# Covering a greasy helical surface with a minibinder

How do you cover a surface rich in leucine, methionine and aromatic rings, yet still satisfy the polar groups scattered through it? Nonpolar side chains gain from being shielded from water, while a polar group that gives up its water needs a new partner. That is the problem posed by our target, an addiction module component from Betaproteobacteria.

Target sequence: MNITYPIPLDALVAEMVTLLDERQREEFEERAGIIEYDAKIPRAHAECLALLNVLYRQPEIFTAIK

Our starting minibinder has 82 residues: SKIRKIIKKYKKKIKKLKRVVRKDFPDDKILQLFVKFLEYVIDIAEEAGPGNEEAILELLKELEKLIKPIRKYIKKKKAKKQ

Structure prediction before any mutation:
């Protein structure tokens, strides 16, 4: 109830994050926030970097495609 | 200008990849979603504009890291189809 994740700015990114489990989704949100603030770049850019990092580190996403 | 050439190079790679996936694996929705995401990432890099060069280069570097396992997955899937 208390924790809902914000909807990513782009609909495609929003669809992509549904592939993540709860731990991966938390990592995405944390990375996107850190990248946006620390690198001072647009949120959409930060979300892309965060998602790329999560997807590359989690090769099980490819094995769980089924 | 240098970055724009790199972006154009990746745009070509991703368009080619998208074509292969749509032709050879039309029913693999997750694979097509990943390729659409790659296309979106390159569009973001193109839109970023001057002053974001380090962020753009980082984005392209991370993009390449995801392209490699996607190509490997496609090769494996093609081999099993034949």
């Amino acid at each position: 109830m208390n924790i809902t994740y914000p909807i990513p700015l782009d609909a495609l990114v929003a669809e992509m994050v549904t592939l993540l489990d709860e731990r991966q989704r938390e990592e995405f949100e944390e990375r996107a926030g850190i990248i946006e603030y620390d690198a001072k770049i647009p949120r959409a850019h930060a979300e892309c970097l965060a998602l790329l990092n999560v997807l590359y580190r989690q090769p099980e996403i490819f094995t769980a495609i089924k | 200008s240098k970055i724009r050439k790199i972006i154009k190079k990746y745009k070509k790679k991703i368009k080619k990849l998208k074509r292969v996936v749509r032709k050879d694996f039309p029913d693999d929705k997750i694979l097509q979603l990943f390729v659409k995401f790659l296309e979106y990432v390159i569009d973001i890099a193109e839109e970023a504009g001057p002053g974001n060069e380090e962020a753009i280069l980082e984005l392209l570097k991370e993009l390449e890291k995801l392209i490699k396992p996607i190509r490997k997955y496609i090769k494996k899937k093609k081999a099993k189809k034949q």

Nothing here is measured: every structure and every effect on binding comes from a computational prediction.

The binder begins with two helices against the target. Helix 2 lays L33, F34, F37 and Y40 across a patch that includes target L12, V13, M16, C48 and L55. Helix 3 runs past target L49, L52, Y56 and F62. At each step, a script mutates the best design so far, which we call the parent sequence. All mutations are in the binder.

## Y40→W, A48→G, A55→V, P69→H

Combining Y40→W, A48→G, A55→V and P69→H is predicted to impair binding. The variant has no reliable placement on the target, so we have no new contacts to inspect. In the parent sequence, Y40 lies against target D10, V13 and C48, and the backbone of A55 hydrogen-bonds to target H45. Larger side chains might crowd either spot, but we cannot assign blame. We discard the set.

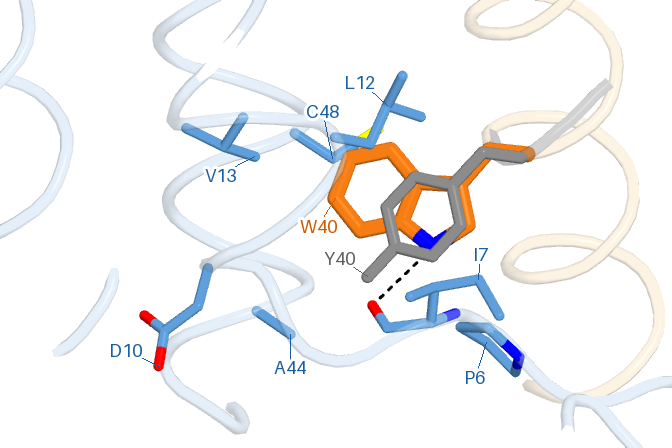
Y40→W near target D10, V13 and C48, with the old side chain gray, the new one orange and target residues blue. Here and below, any dashes link polar atoms that lie close in one sampled model; the description keeps to bonds found in a majority of the models.

## F34→L, A48→L, K65→F, L66→F

Together, F34→L, A48→L, K65→F and L66→F leave predicted binding about the same. Shrinking binder position 34 gives up target M16, L19, L55 and I61, keeping F62 and adding I65. Meanwhile, the new ring at 66 retains target L52 and L55 and reaches F62. Binder F65 meets target Y56 as the lysine did, and binder L48 stays marginal. Gains and losses may cancel, and the parent sequence stands.

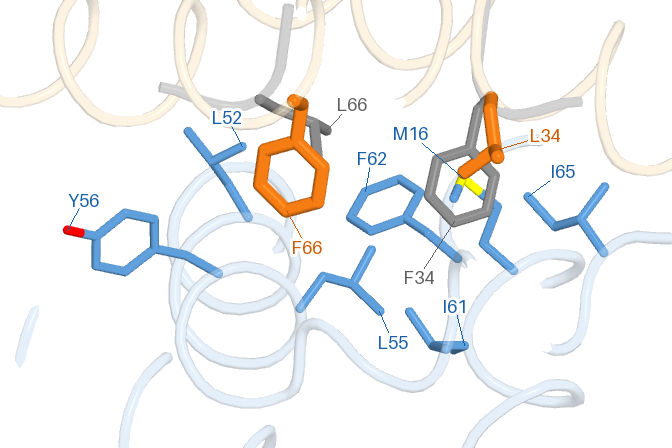
F34→L and L66→F among target M16, L52, L55, F62 and I65.

## I30→Y, Y40→I, N52→D, E58→S

The set I30→Y, Y40→I, N52→D and E58→S is computed to be strongly unfavorable, and we drop it. No trustworthy complex emerges. Before mutation, binder I30 touches target L19 and I65, E58 touches target L49, and N52 is peripheral. Losing the broad ring at binder position 40 is one plausible cause among several.

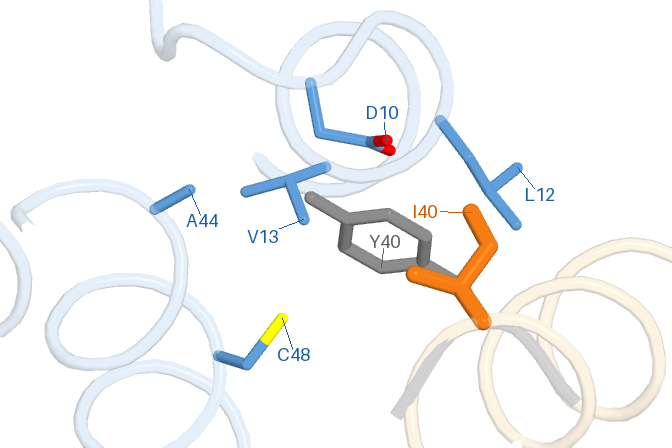
Y40→I beside target D10, L12, V13 and C48.

## P69→Q

On its own, P69→Q is predicted to improve binding greatly. The proline, in helix 3, only grazes target F62. Glutamine reaches the backbone of target Y56 and Q58 and hydrogen-bonds there. Nearby, binder E62 gains a hydrogen bond to target N53 and contact with Y56, while helix 2 trades a few nonpolar contacts.

Why might this help? Proline lacks the backbone NH that a helix uses for hydrogen bonding, so replacing it may let helix 3 settle better, while the flexible amide finds polar partners. This variant becomes the parent sequence.

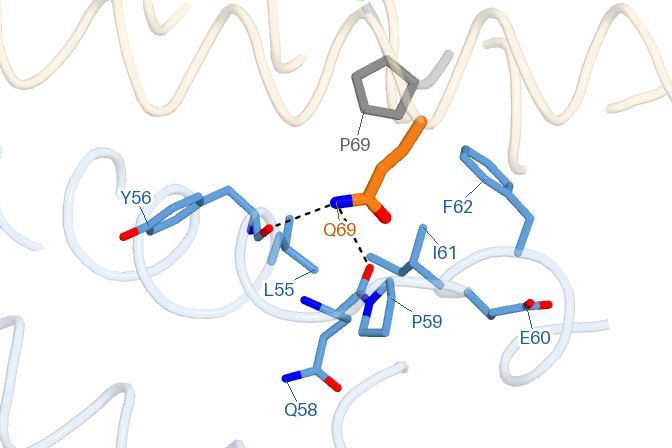
P69→Q with target Y56, Q58, P59 and F62.

## L31→Y

For L31→Y, the computed effect is strongly unfavorable. In the parent sequence, this helix 2 leucine rests against target F62, whereas tyrosine hardly meets it. Binder I44 also loses target C48 and L49, and the bond from binder E62 to target N53 disappears, although some contacts form elsewhere. The larger, hydroxyl-bearing ring seems to shift the whole interface. We keep leucine.

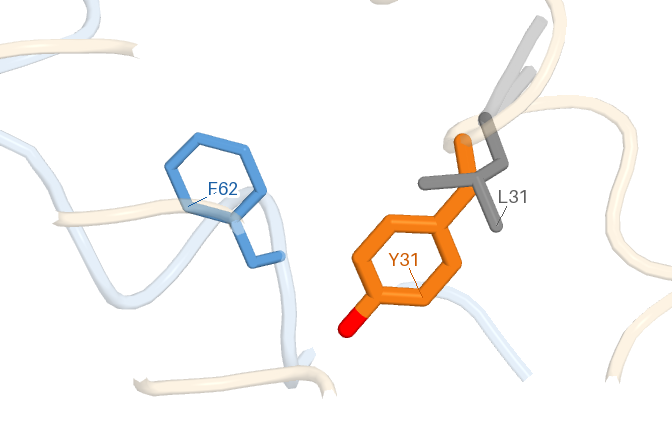
L31→Y next to target F62.

## L59→T

L59→T is predicted to impair binding. On helix 3, leucine covers target L49; threonine gives that up and hydrogen-bonds to target H45. Binder I44 loses L49 as well, and the bond to target N53 goes. A new hydrogen bond apparently does not pay for uncovering a nonpolar patch, so leucine stays.

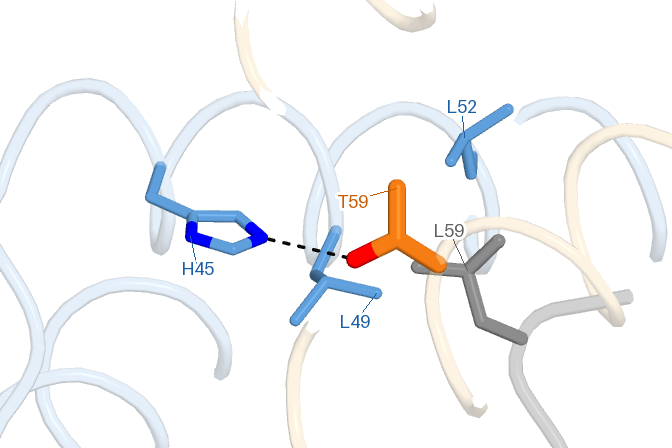
L59→T near target H45, L49 and L52.

## L31→M, L33→A, Y40→Q, Q69→V

With L31→M, L33→A, Y40→Q and Q69→V, predicted binding is severely impaired, and the binder's position becomes uncertain. Look at what is removed. Alanine is too short to replace L33 across target L12, E15 and M16, glutamine lacks the ring of Y40, and valine cannot make the side-chain hydrogen bonds of Q69. Any of these could matter, and none is retained.

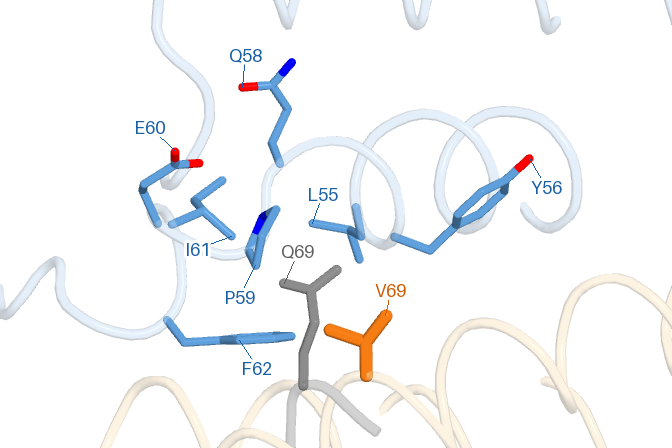
Q69→V near target Y56, Q58 and F62.

## F25→L, E46→N, K65→F, K81→M

The combination of F25→L, E46→N, K65→F and K81→M is computed to be favorable. Only binder position 65 has a steady target partner, Y56, both before and after. Phenylalanine offers that tyrosine an uncharged aromatic face, which could explain the gain. However, K65→F also appeared in an earlier neutral set, and the other mutations could act through the fold.

Binder Q69 now touches target F62 and loses its bond to the Y56 backbone, so that bond appears dispensable. Binder L66 lets go of target L52. All four mutations enter the parent sequence.

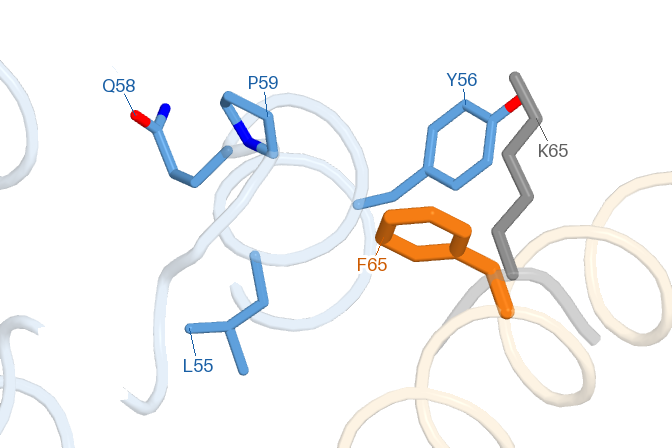
K65→F with target L55, Y56, Q58 and P59.

## K13→Q, Y73→L, K76→R

K13→Q, Y73→L and K76→R are together predicted to improve binding. Position 13, on helix 1, stays off the interface. Toward the end of helix 3, position 73 switches from target F62 to I65. K76 had no steady partner, but arginine hydrogen-bonds to the backbone of target F62 and I65, a job well suited to its several donors.

Binder K77 also bonds to the backbone of target K66, and binder L66 gains target L52 and L55, while F34 and I70 each give up some contact. Securing the target's C-terminal tail may account for the gain, though no mutation is isolated. We carry all three forward.

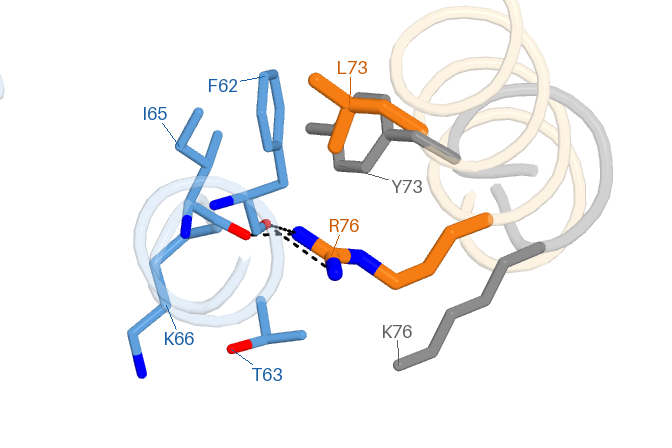
K76→R and Y73→L beside target F62, T63, I65 and K66.

## V41→W, L63→I, F65→M, K77→W

Making V41→W, L63→I, F65→M and K77→W proves strongly unfavorable in the computation, with no dependable binding arrangement. Binder V41 sits against target L52, with L63 at the fringe, and tryptophan may be too large for that space. The set also removes the ring facing target Y56 and the lysine bonded to target K66. The parent sequence is unchanged.

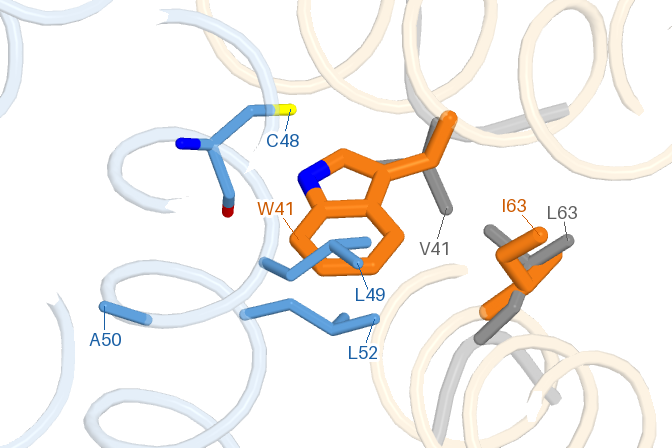
V41→W and L63→I, laid onto the earlier design's pose, near target C48, L49 and L52.

## F34→L, F37→Y, E62→Q, K80→A

The joint effect of F34→L, F37→Y, E62→Q and K80→A is computed to be roughly neutral. Binder Y37 keeps the phenylalanine's contacts with target M16, C48, L51, L52 and L55, and adds hydrogen bonds to the C48 and L52 backbone. Against that, binder L34 loses target L19 and I65, and Q62 loses N53. Position 80 had little contact to lose. With no net gain, we pass over this set.

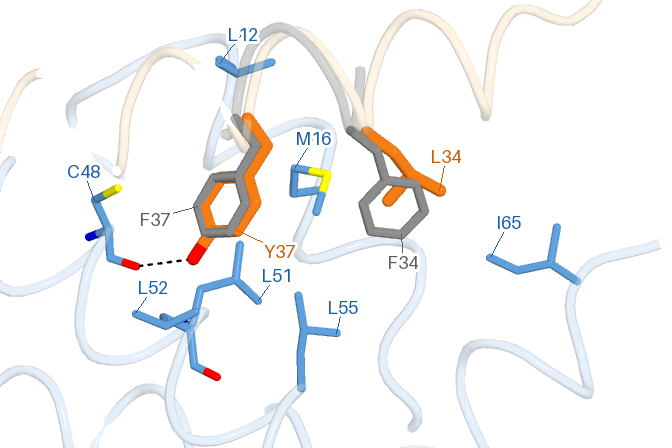
F37→Y and F34→L among target M16, C48, L51, L52, L55 and I65.

## Q69→W

Q69→W is predicted to impair binding. Glutamine touches target F62, and tryptophan extends that contact to P59 and T63, so lost contact cannot explain the result. Perhaps a bulky, rigid ring suits this backbone-rich edge less well than a slender amide. Glutamine remains.

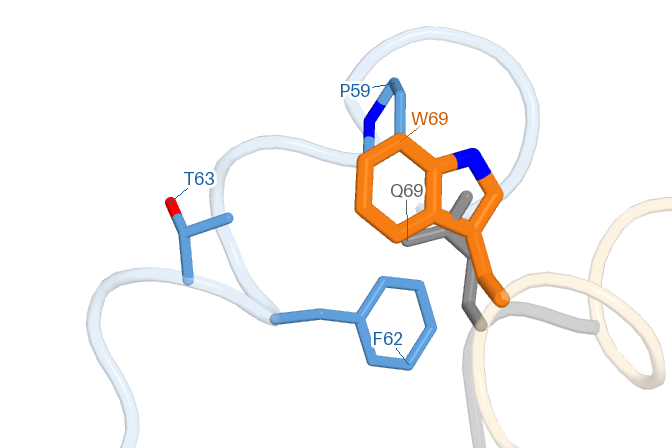
Q69→W against target P59, F62 and T63.

## E62→Q

Taken alone, E62→Q makes little difference to predicted binding. Glutamine still lies along target L52 and Y56, but the hydrogen bond to N53 is gone, and binder V41 loses target L52. Neither the charge nor that bond seems essential. Glutamate stays in the parent sequence.

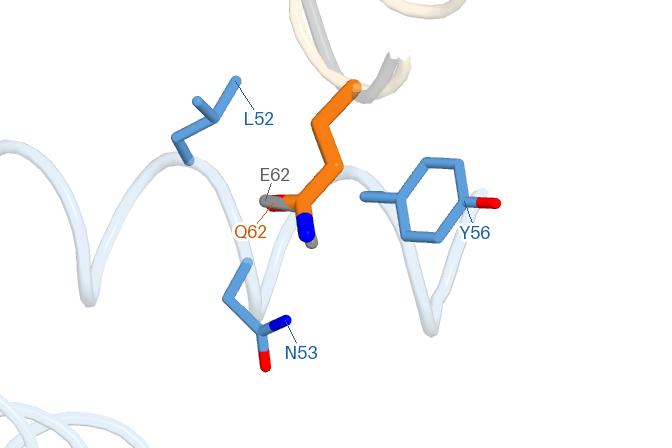
E62→Q with target L52, N53 and Y56.

## F37→Y, E47→S, L73→A, K80→S

Now F37→Y, E47→S, L73→A and K80→S: this set is computed to be unfavorable, and is dropped. Binder Y37 behaves as before, and positions 47 and 80 lose only glancing contacts. Alanine at 73, however, no longer reaches target I65, and binder R76 loses its bond to that residue's backbone. Since F37→Y was tolerated in another set, a looser hold on the tail is the likelier explanation.

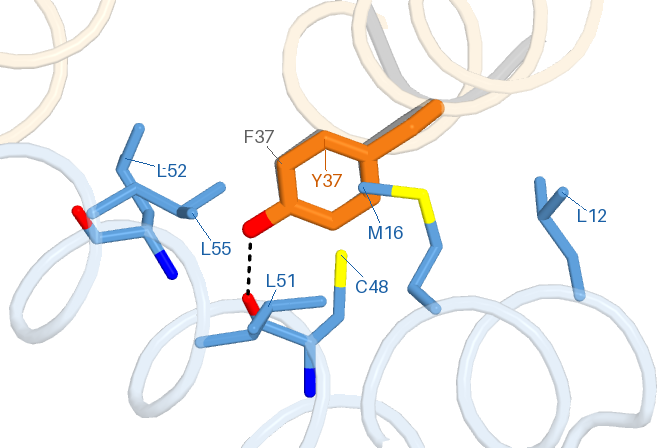
F37→Y among target M16, C48, L51, L52 and L55.

## E47→L, E62→Y, L63→F, K77→R

A large impairment of binding is predicted for E47→L, E62→Y, L63→F and K77→R. Yet binder Y62 preserves the bond to target N53, and R77 preserves the bond to target K66. Positions 47 and 63 lose only faint contacts, and binder I44 loses target L49 while other contacts form. These changes do not explain so large a drop. We keep the parent sequence.

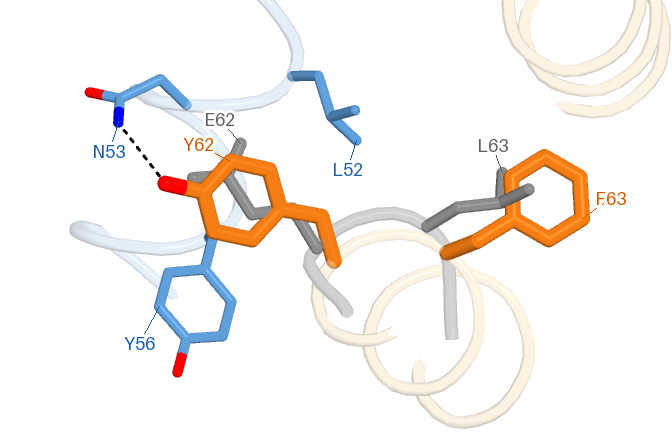
E62→Y and L63→F near target L52, N53 and Y56.

## I30→F, F37→H, Y40→R, Q69→E

The mutations I30→F, F37→H, Y40→R and Q69→E are collectively computed to be very unfavorable, leaving no credible bound structure. Histidine brings polarity to the position facing target M16, L51, L52 and L55, and arginine brings charge to the one facing V13 and C48. Burying such groups is costly, although positions 30 and 69 may contribute too. We discard the set.

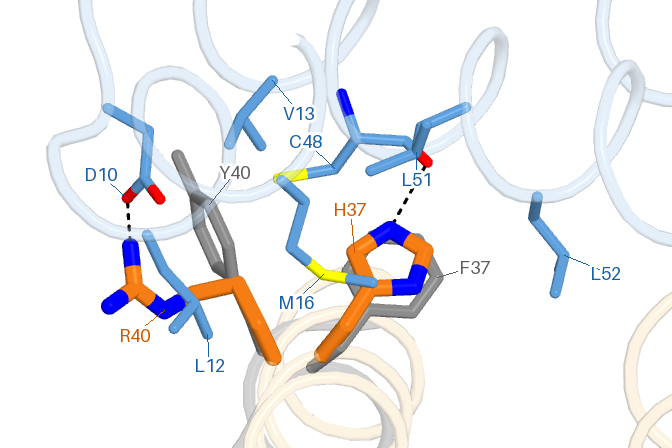
F37→H and Y40→R near target D10, V13, M16, C48 and L52.

## L33→I, F34→L, F37→L, K80→M

L33→I, F34→L, F37→L and K80→M are predicted to impair binding sharply, and are not kept. Binder I33 retains the leucine's partners, and M80 is off the interface. L34 again loses target L19 and I65, and binder L37 loses target M16, L52 and L55. Neighboring contacts thin out too. Because F34→L appeared in neutral sets, suspicion falls on position 37, or on removing both rings at once.

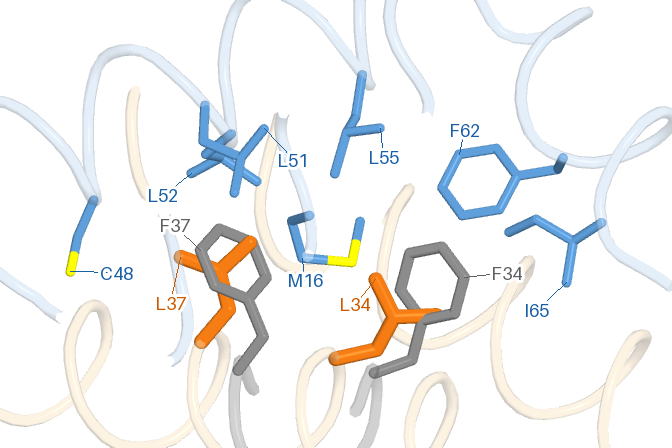
F37→L and F34→L among target M16, C48, L51, L52, L55 and F62.

## What this target wants

The best design carries K13→Q, F25→L, E46→N, K65→F, P69→Q, Y73→L, K76→R and K81→M. Its modelled interface is confident, and it is predicted to bind far better than the start.

Final sequence: SKIRKIIKKYKKQIKKLKRVVRKDLPDDKILQLFVKFLEYVIDIANEAGPGNEEAILELLKELEFLIKQIRKLIKRKKAKMQ

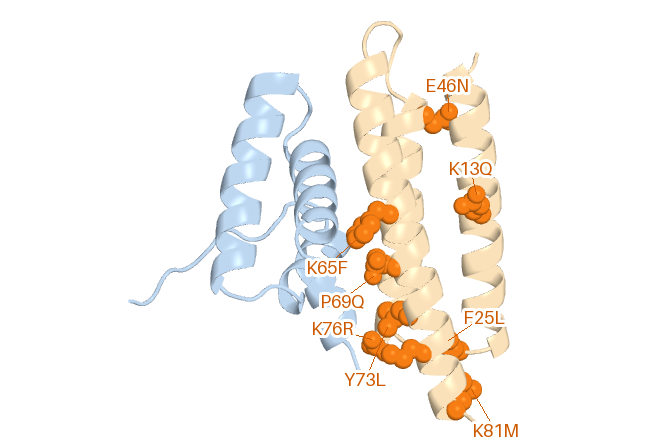
The final complex, with the target pale blue, the binder pale orange and side chains that differ from the start as orange spheres.

The predictions favor a nonpolar center on binder helix 2: phenylalanine, or possibly tyrosine, at 37, flanked by L33, F34, V41 and I44. They favor keeping Y40, although it was only ever changed alongside other residues. Single mutations support leucine over tyrosine at 31, and leucine over threonine at 59, facing target L49.

Along binder helix 3, they favor glutamine over proline or tryptophan at 69, and accept glutamate or glutamine at 62. Binder L66 covers target L52 and L55. With support only from combined mutations, they also favor binder F65 against target Y56, L73 against target I65, and R76, alongside K77, donating hydrogen bonds to the backbone of the target's tail.

They disfavor sets that shrink the central rings or put polar groups in their place, added bulk at 31 or 69, and trading nonpolar cover at 59 for a hydrogen bond.